# Designing a minibinder for an XRE family regulator

The target is an XRE family transcriptional regulator from Bacillota, or possibly one domain of it.

Target sequence: MTERQKLIAYKQTVQAAKNKLKQMSGISILELLEHNENPGLNEMFSAYTTTFGNDIEPYSKLSYQSPAETVYSWLIGTMDLKENDEYYFYCGIWCRIKLLDLRLAIPSLWLHNGNTKGFLLAETDLNRMLEAGSDSRDEYHYLIDIWNYSEQRNY

Starting binder: SEEEELDEEQLDLHSQMGMLILSGRRGYKASEANSPDPDIRRDVSLVERLKEVLARRTAHARARAARSQ

Structure prediction before any mutation:
Amino acid sequence: MTERQKLIAYKQTVQAAKNKLKQMSGISILELLEHNENPGLNEMFSAYTTTFGNDIEPYSKLSYQSPAETVYSWLIGTMDLKENDEYYFYCGIWCRIKLLDLRLAIPSLWLHNGNTKGFLLAETDLNRMLEAGSDSRDEYHYLIDIWNYSEQRNY
Amino acid sequence: SEEEELDEEQLDLHSQMGMLILSGRRGYKASEANSPDPDIRRDVSLVERLKEVLARRTAHARARAARSQ
């Protein structure tokens, strides 16, 4: 991909994220992060991605046949999501959000990527990544991962 | 500039890893690099390429810090 094509793709990603955020309910959008605005968050996300390829079991699983009310309760209970809590939310860019009404926020997060259910959050203190979604190798379950970030020295 | 090139590589990394996360393909094993399944090989190759990009960024940052000391 050429440098020009990369810049165009980034601008399209930012616009798509803004459009998705406008359609979400039950949250307040506190900040849209420019790339490198929070280097610690970028480093944490990069470190999280290096765990891919390790044979790590998910923190929790739930049958995809579960009714919507069970999925809702599972998400908020397992990830310990509460009204008035703030998170970084990844939707192609990082943004900082506040959960106002869980009954609206959780479905908005869960479905923000259209046909693919799931969402990715980071705690604002940069201690944990919280992921909900699916694993294409597990045709029967949704999954939740809760990943504790370890400080790494980078020179 | 070199910093713009490194920033663009990180953006590309984060975009592709974001897509991988949302597709639920993070559960593969590194030992599957030789899998007969071409989709698995592609995903393993993507993660390994992204690790290489991250290693280059780290090496560049260390070299800059050493020159400023």

Every structure here, and every verdict on whether an edit helps, hurts or leaves binding alone, comes from computation rather than measurement.

## The binder's helices and connecting loop

What does D7H+L22Y, in the binder's first helix, do? Predicted affinity falls. D7 only grazes the target's H35 and N36, while L22 rests against its N113. Tyrosine may be too bulky there, but the mutant cannot be placed reliably, and either edit could be responsible.

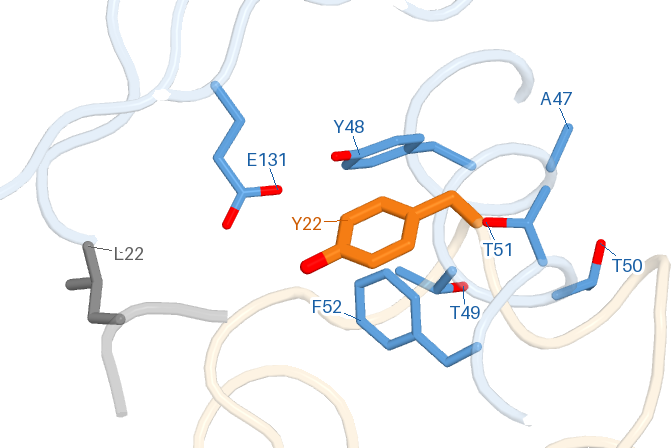
L22Y overlaid on the earlier pose near target Y48, F52 and E131, with the old side chain gray, the new one orange and target residues blue. Throughout, dashed lines are the polar contacts of just the one model drawn; the description keeps to bonds found in a majority of the models.

How does L20S+R62H, with an edit in each helix, fare? It is far inferior by the score and has no dependable pose. L20 brushes the target's F52, and R62 makes no lasting contact. Such light contacts hardly explain the loss, though serine might weaken the binder's helix.

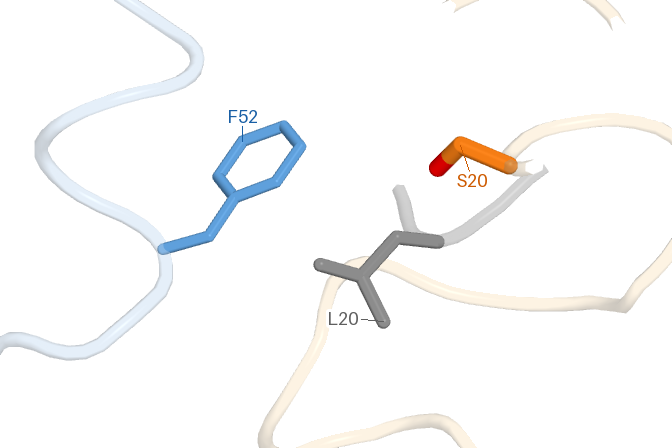
L20S beside target F52.

What about G24T+R62F, in the loop and second helix? The pair lowers predicted affinity and leaves the pose uncertain. G24 makes a backbone-to-backbone hydrogen bond with the target's S136. Glycine allows bends that branched threonine resists, so the loop may lose the shape this bond needs.

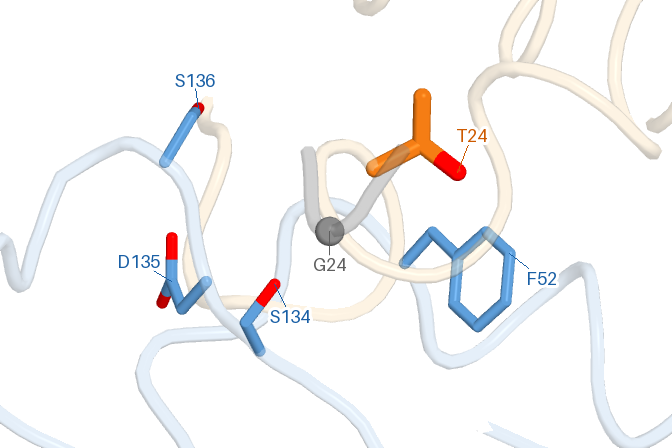
G24T overlaid on the earlier pose near target S134, D135 and S136.

Does D7L+H14Y suit the first helix? By the score, it is inferior to the start. H14 lies against the target's N42 and F45 and hydrogen-bonds to its S46. The longer tyrosine might crowd this site, although there is no trustworthy pose to confirm it.

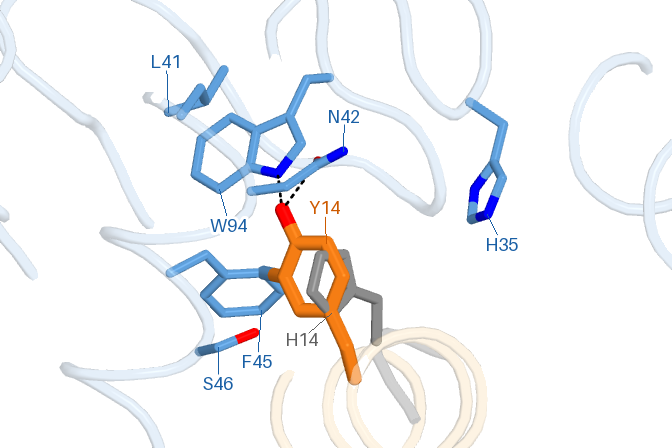
H14Y among target N42, F45, S46 and W94.

What happens with L22Q+R62Y? Predicted affinity drops, and the binder's placement is unclear. Both replacements for L22, which meets the target's N113, accompany losses. That hints at a preference for leucine, but neither is tested alone.

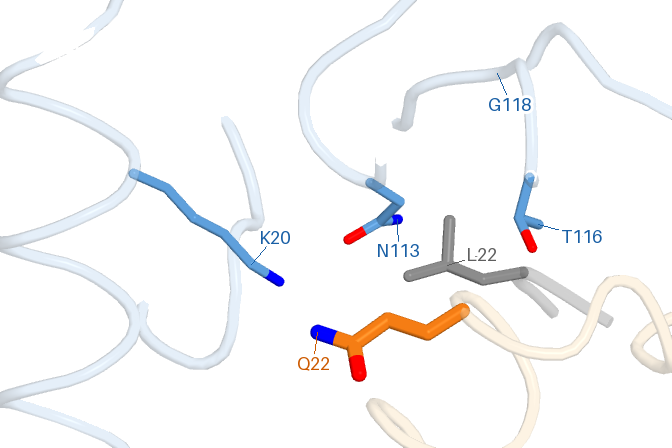
L22Q near target K20, N113 and T116.

How does G24Y+K51S compare? This mutant is inferior by the score, with no reliable pose. Tyrosine could disturb the loop's backbone bond to target S136, while serine may be too short to reach target T50 as K51 does from the second helix.

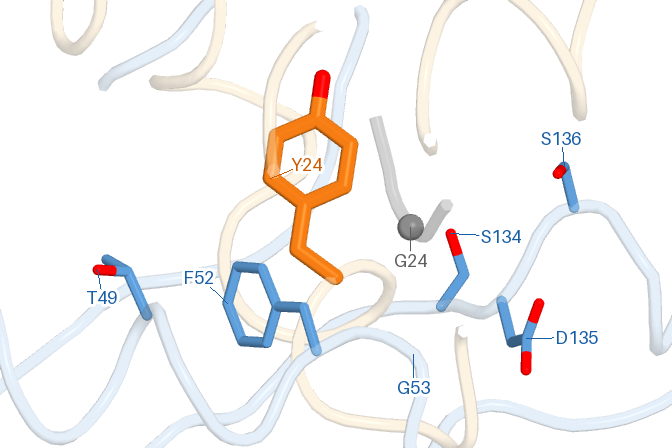
G24Y overlaid on the earlier pose near target F52, D135 and S136.

What comes of L20V+E32Y? Predicted affinity falls steeply, and the pose is unresolved. Tyrosine cannot keep the salt bridge from the loop's E32 to the target's R137. Valine also suits a helix less well than leucine, so both edits may contribute.

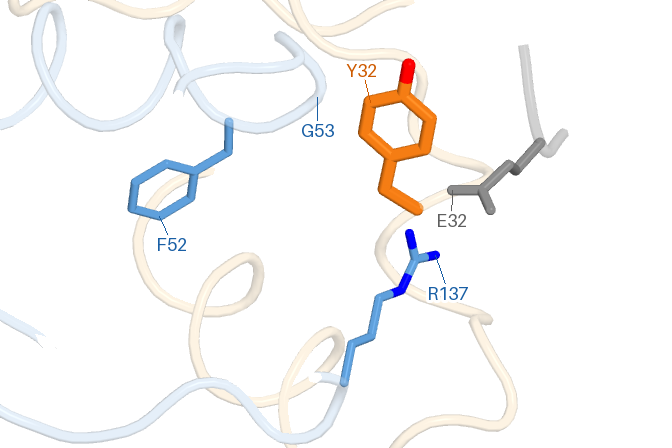
E32Y overlaid on the earlier pose near target F52, G53 and R137.

And D7P+L54E? The score puts it far below the start, and no convincing pose emerges. Proline may distort the first helix, while glutamate brings a charge to the second, where L54 leans on the target's S46. The starting binder remains the best design so far.

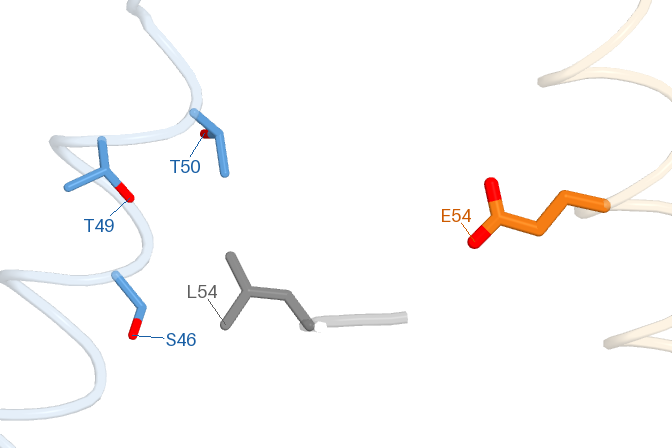
L54E overlaid on the earlier pose near target S46, T49 and T50.

## Around the target's N42, S46 and F52

What does Q10H do in the first helix? Predicted affinity rises sharply. Q10 only skims the target, whereas histidine settles against its N42, E43 and S46 and hydrogen-bonds to S46. The binder's H14 also switches its hydrogen bonding from target S46 to N42 and W94. The polar ring seems to seat the helix better, and Q10H is carried forward.

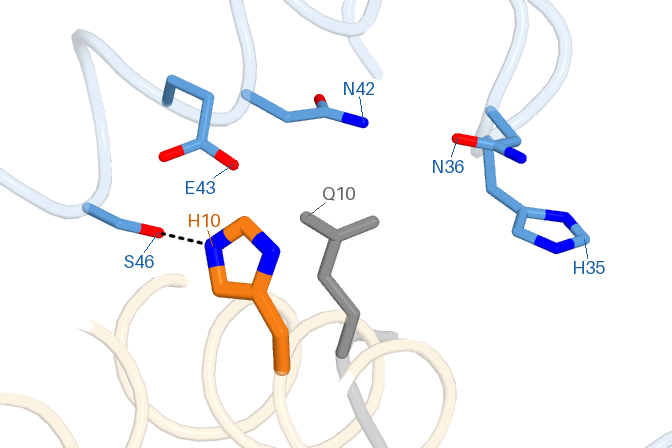
Q10H beside target N42, E43 and S46.

How does adding H14L+Y28F turn out? The result is superior by the score and becomes the best design so far. L14 gives up histidine's hydrogen bonds but fits against the target's N42, F45 and S46. In the loop, F28 presses on target F52 and G53, which Y28 only brushes in the preceding design. Nonpolar side chains plausibly suit these phenylalanine-bearing patches, though the credit cannot be divided.

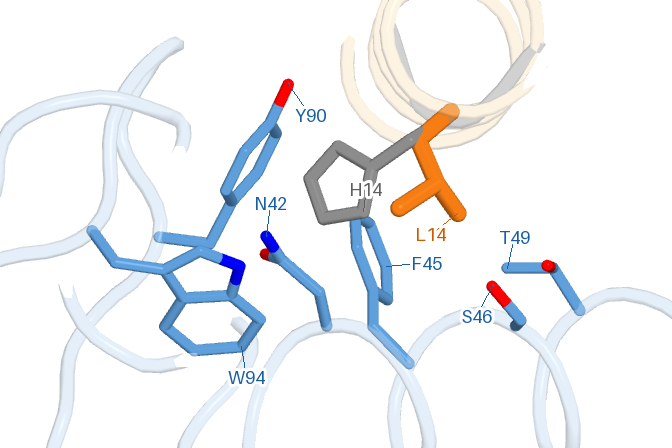
H14L among target N42, F45, S46 and W94.

What if H10Q is now applied alone? Predicted affinity falls, so H10 stays. Glutamine keeps the hydrogen bond to target S46 and adds another to E43, so the local contacts do not explain the drop. Farther away, the binder's G24 loses some hydrogen bonding to target S136.

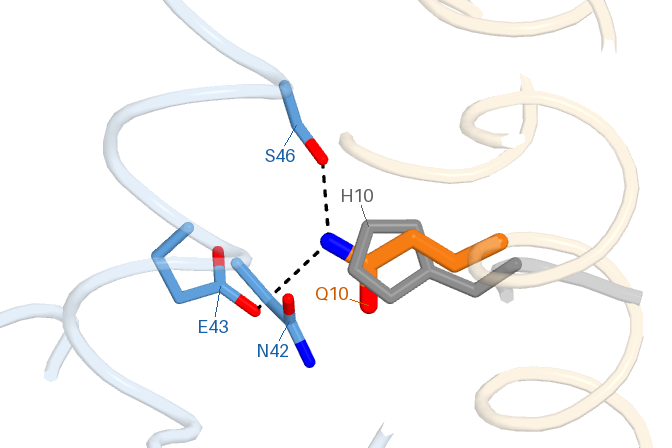
H10Q beside target N42, E43 and S46.

## The loop and the helix faces beside it

Where does F28P+L50D land? It is far inferior by the score and cannot be positioned with confidence. Proline removes the aromatic ring that meets target F52 and G53. Aspartate puts a charge where the second helix's L50 contacts target S46 and T50. Either could spoil the packing.

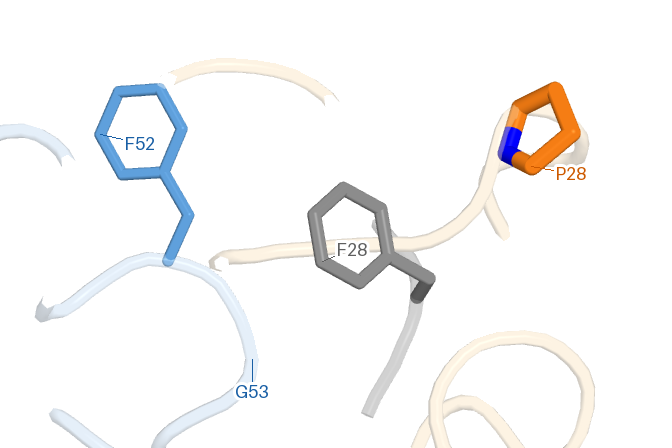
F28P overlaid on the earlier pose near target F52 and G53.

What is the effect of L14E+R26E? Predicted affinity plunges, and the binder adopts a different pose. The loop's R26 forms salt bridges with the target's E131 and D145 and hydrogen-bonds to its Y48, whereas E26 merely grazes its S136 and R137. E14 leaves leucine's site and ends up near the like-charged target E139. Charge mismatch is a likely cause at either position.

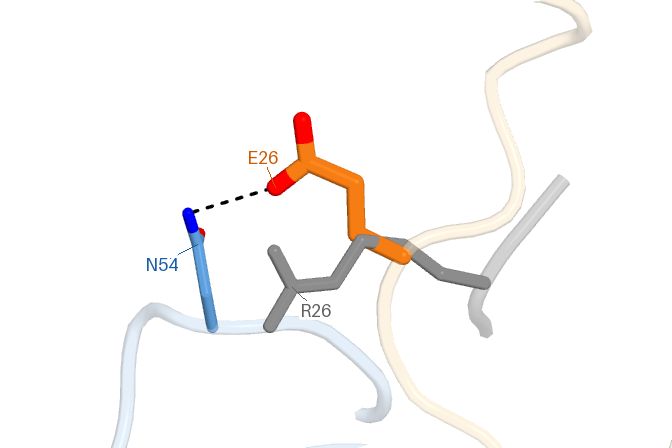
R26E near target N54, with the old binder overlaid on the new pose.

How about G18F, in the first helix? This edit alone makes the design far inferior by the score. Glycine lightly touches the target's F45 and Y90, while phenylalanine lies against its Y90, C91 and G92. The binder's L22 then loses its contact with target Y90 and its backbone bond to N113, suggesting that the ring displaces a better arrangement.

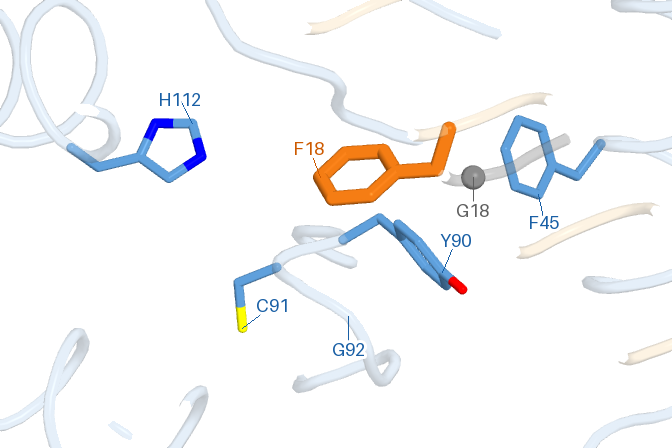
G18F among target F45, Y90, C91 and G92.

Does V47I, in the second helix, make a difference? Predicted affinity goes down. Valine sits against the target's T50, but isoleucine meets its F52 instead, and the binder's F28 loses contact with target G53. Even one extra carbon may unsettle the packing here.

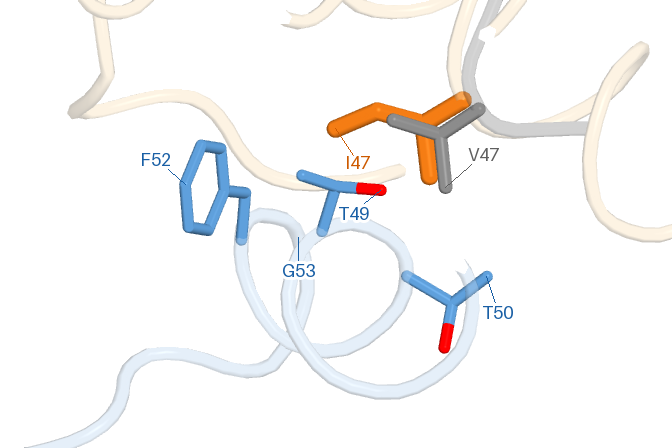
V47I near target T50, F52 and G53.

What follows from G18Q+L54V? There is a large fall in predicted affinity. Q18 hydrogen-bonds to target T13 and contacts Y90, while valine at 54 meets target T50 instead of S46. The binder's L22 again parts from target Y90, and G24 loses its bonds to target S136. This fits crowding at position 18, although L54V may share the blame.

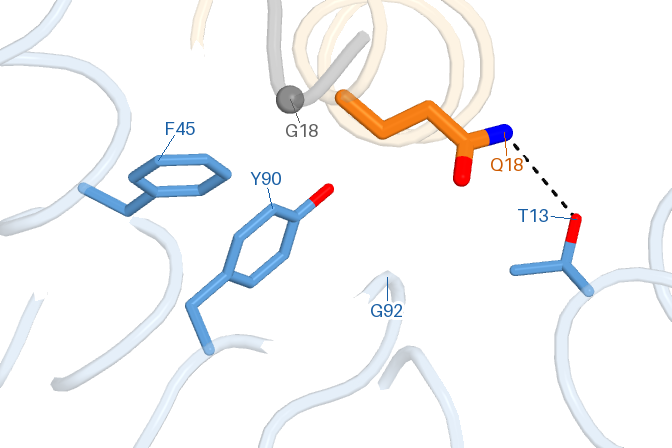
G18Q near target T13, F45 and Y90.

How does G27R+E48R perform? It is inferior by the score. G27 bonds through its backbone to the target's S136, whereas R27 reaches the target's I56, D135 and R137 and forms a salt bridge with its D145. The binder's R26 loses contacts with target D135 and S136, so the neighboring arginines may compete. Binder position 48 makes no lasting contact either way.

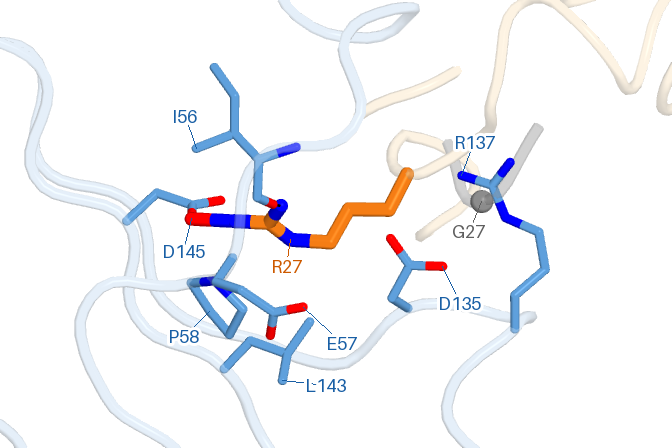
G27R among target I56, D135, R137 and D145.

## The first helix near the target's N36

What does D7V+H10Q do? Predicted affinity rises, and both edits are kept. Q10 hydrogen-bonds to target E43 and S46, just as when H10Q alone is unfavorable, which points to D7V as the source of the gain. D7 has no stable contact in the preceding design, and V7 only grazes target N36, but the binder's L11 gains contacts with target N36 and N42. Valine may therefore help indirectly, by adjusting how the helix sits.

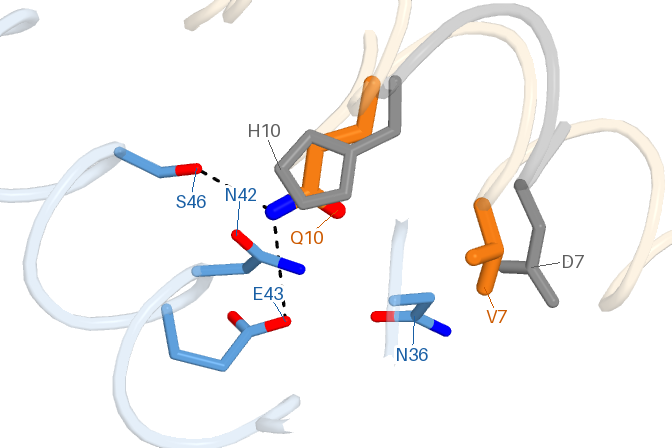
D7V+H10Q near target N36, N42, E43 and S46.

## The interface as a whole

The best design overall carries D7V+H14L+Y28F, with position 10 back at its starting glutamine. It is far superior to the start by the score, and its interface is predicted with confidence.

Final binder: SEEEELVEEQLDLLSQMGMLILSGRRGFKASEANSPDPDIRRDVSLVERLKEVLARRTAHARARAARSQ

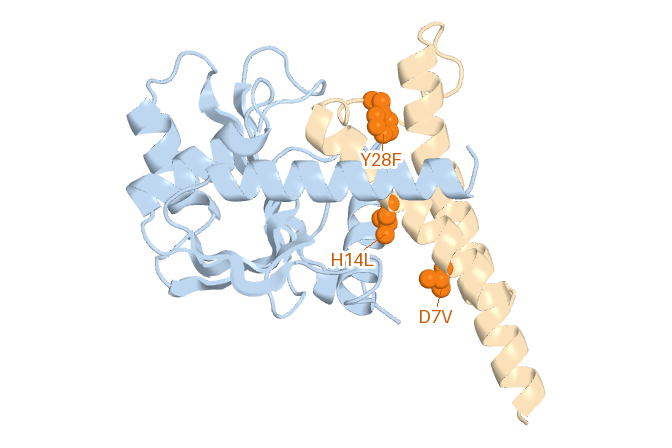
The final complex, with the target pale blue, the binder pale orange and the side chains that differ from the start as orange spheres.

In the first helix, the predictions favor a nonpolar face of L11, L14, M17, I21 and L22, covering the target's N42, F45, F52 and Y90. Binder position 10 suits a hydrogen-bonding partner for target S46: histidine does better alongside D7, while glutamine serves alongside V7. Position 18 appears to need glycine's small size.

In the loop, they favor glycines at 24 and 27 for backbone bonds to target S136, a positive R26 for target E131 and D145, and an aromatic F28 against target F52 and G53. The binder's K29 and R57 pair with the target's D55 and E43, respectively. From the second helix, V47, L50, K51 and L54 cover target S46 and T50.

The predictions argue against bulk at binder position 18 and isoleucine at 47. With less certainty, because the edits come in pairs, they also discourage replacing L20, L22 or the loop glycines, putting acidic residues at 14, 26, 50 or 54, and using proline at 7 or 28.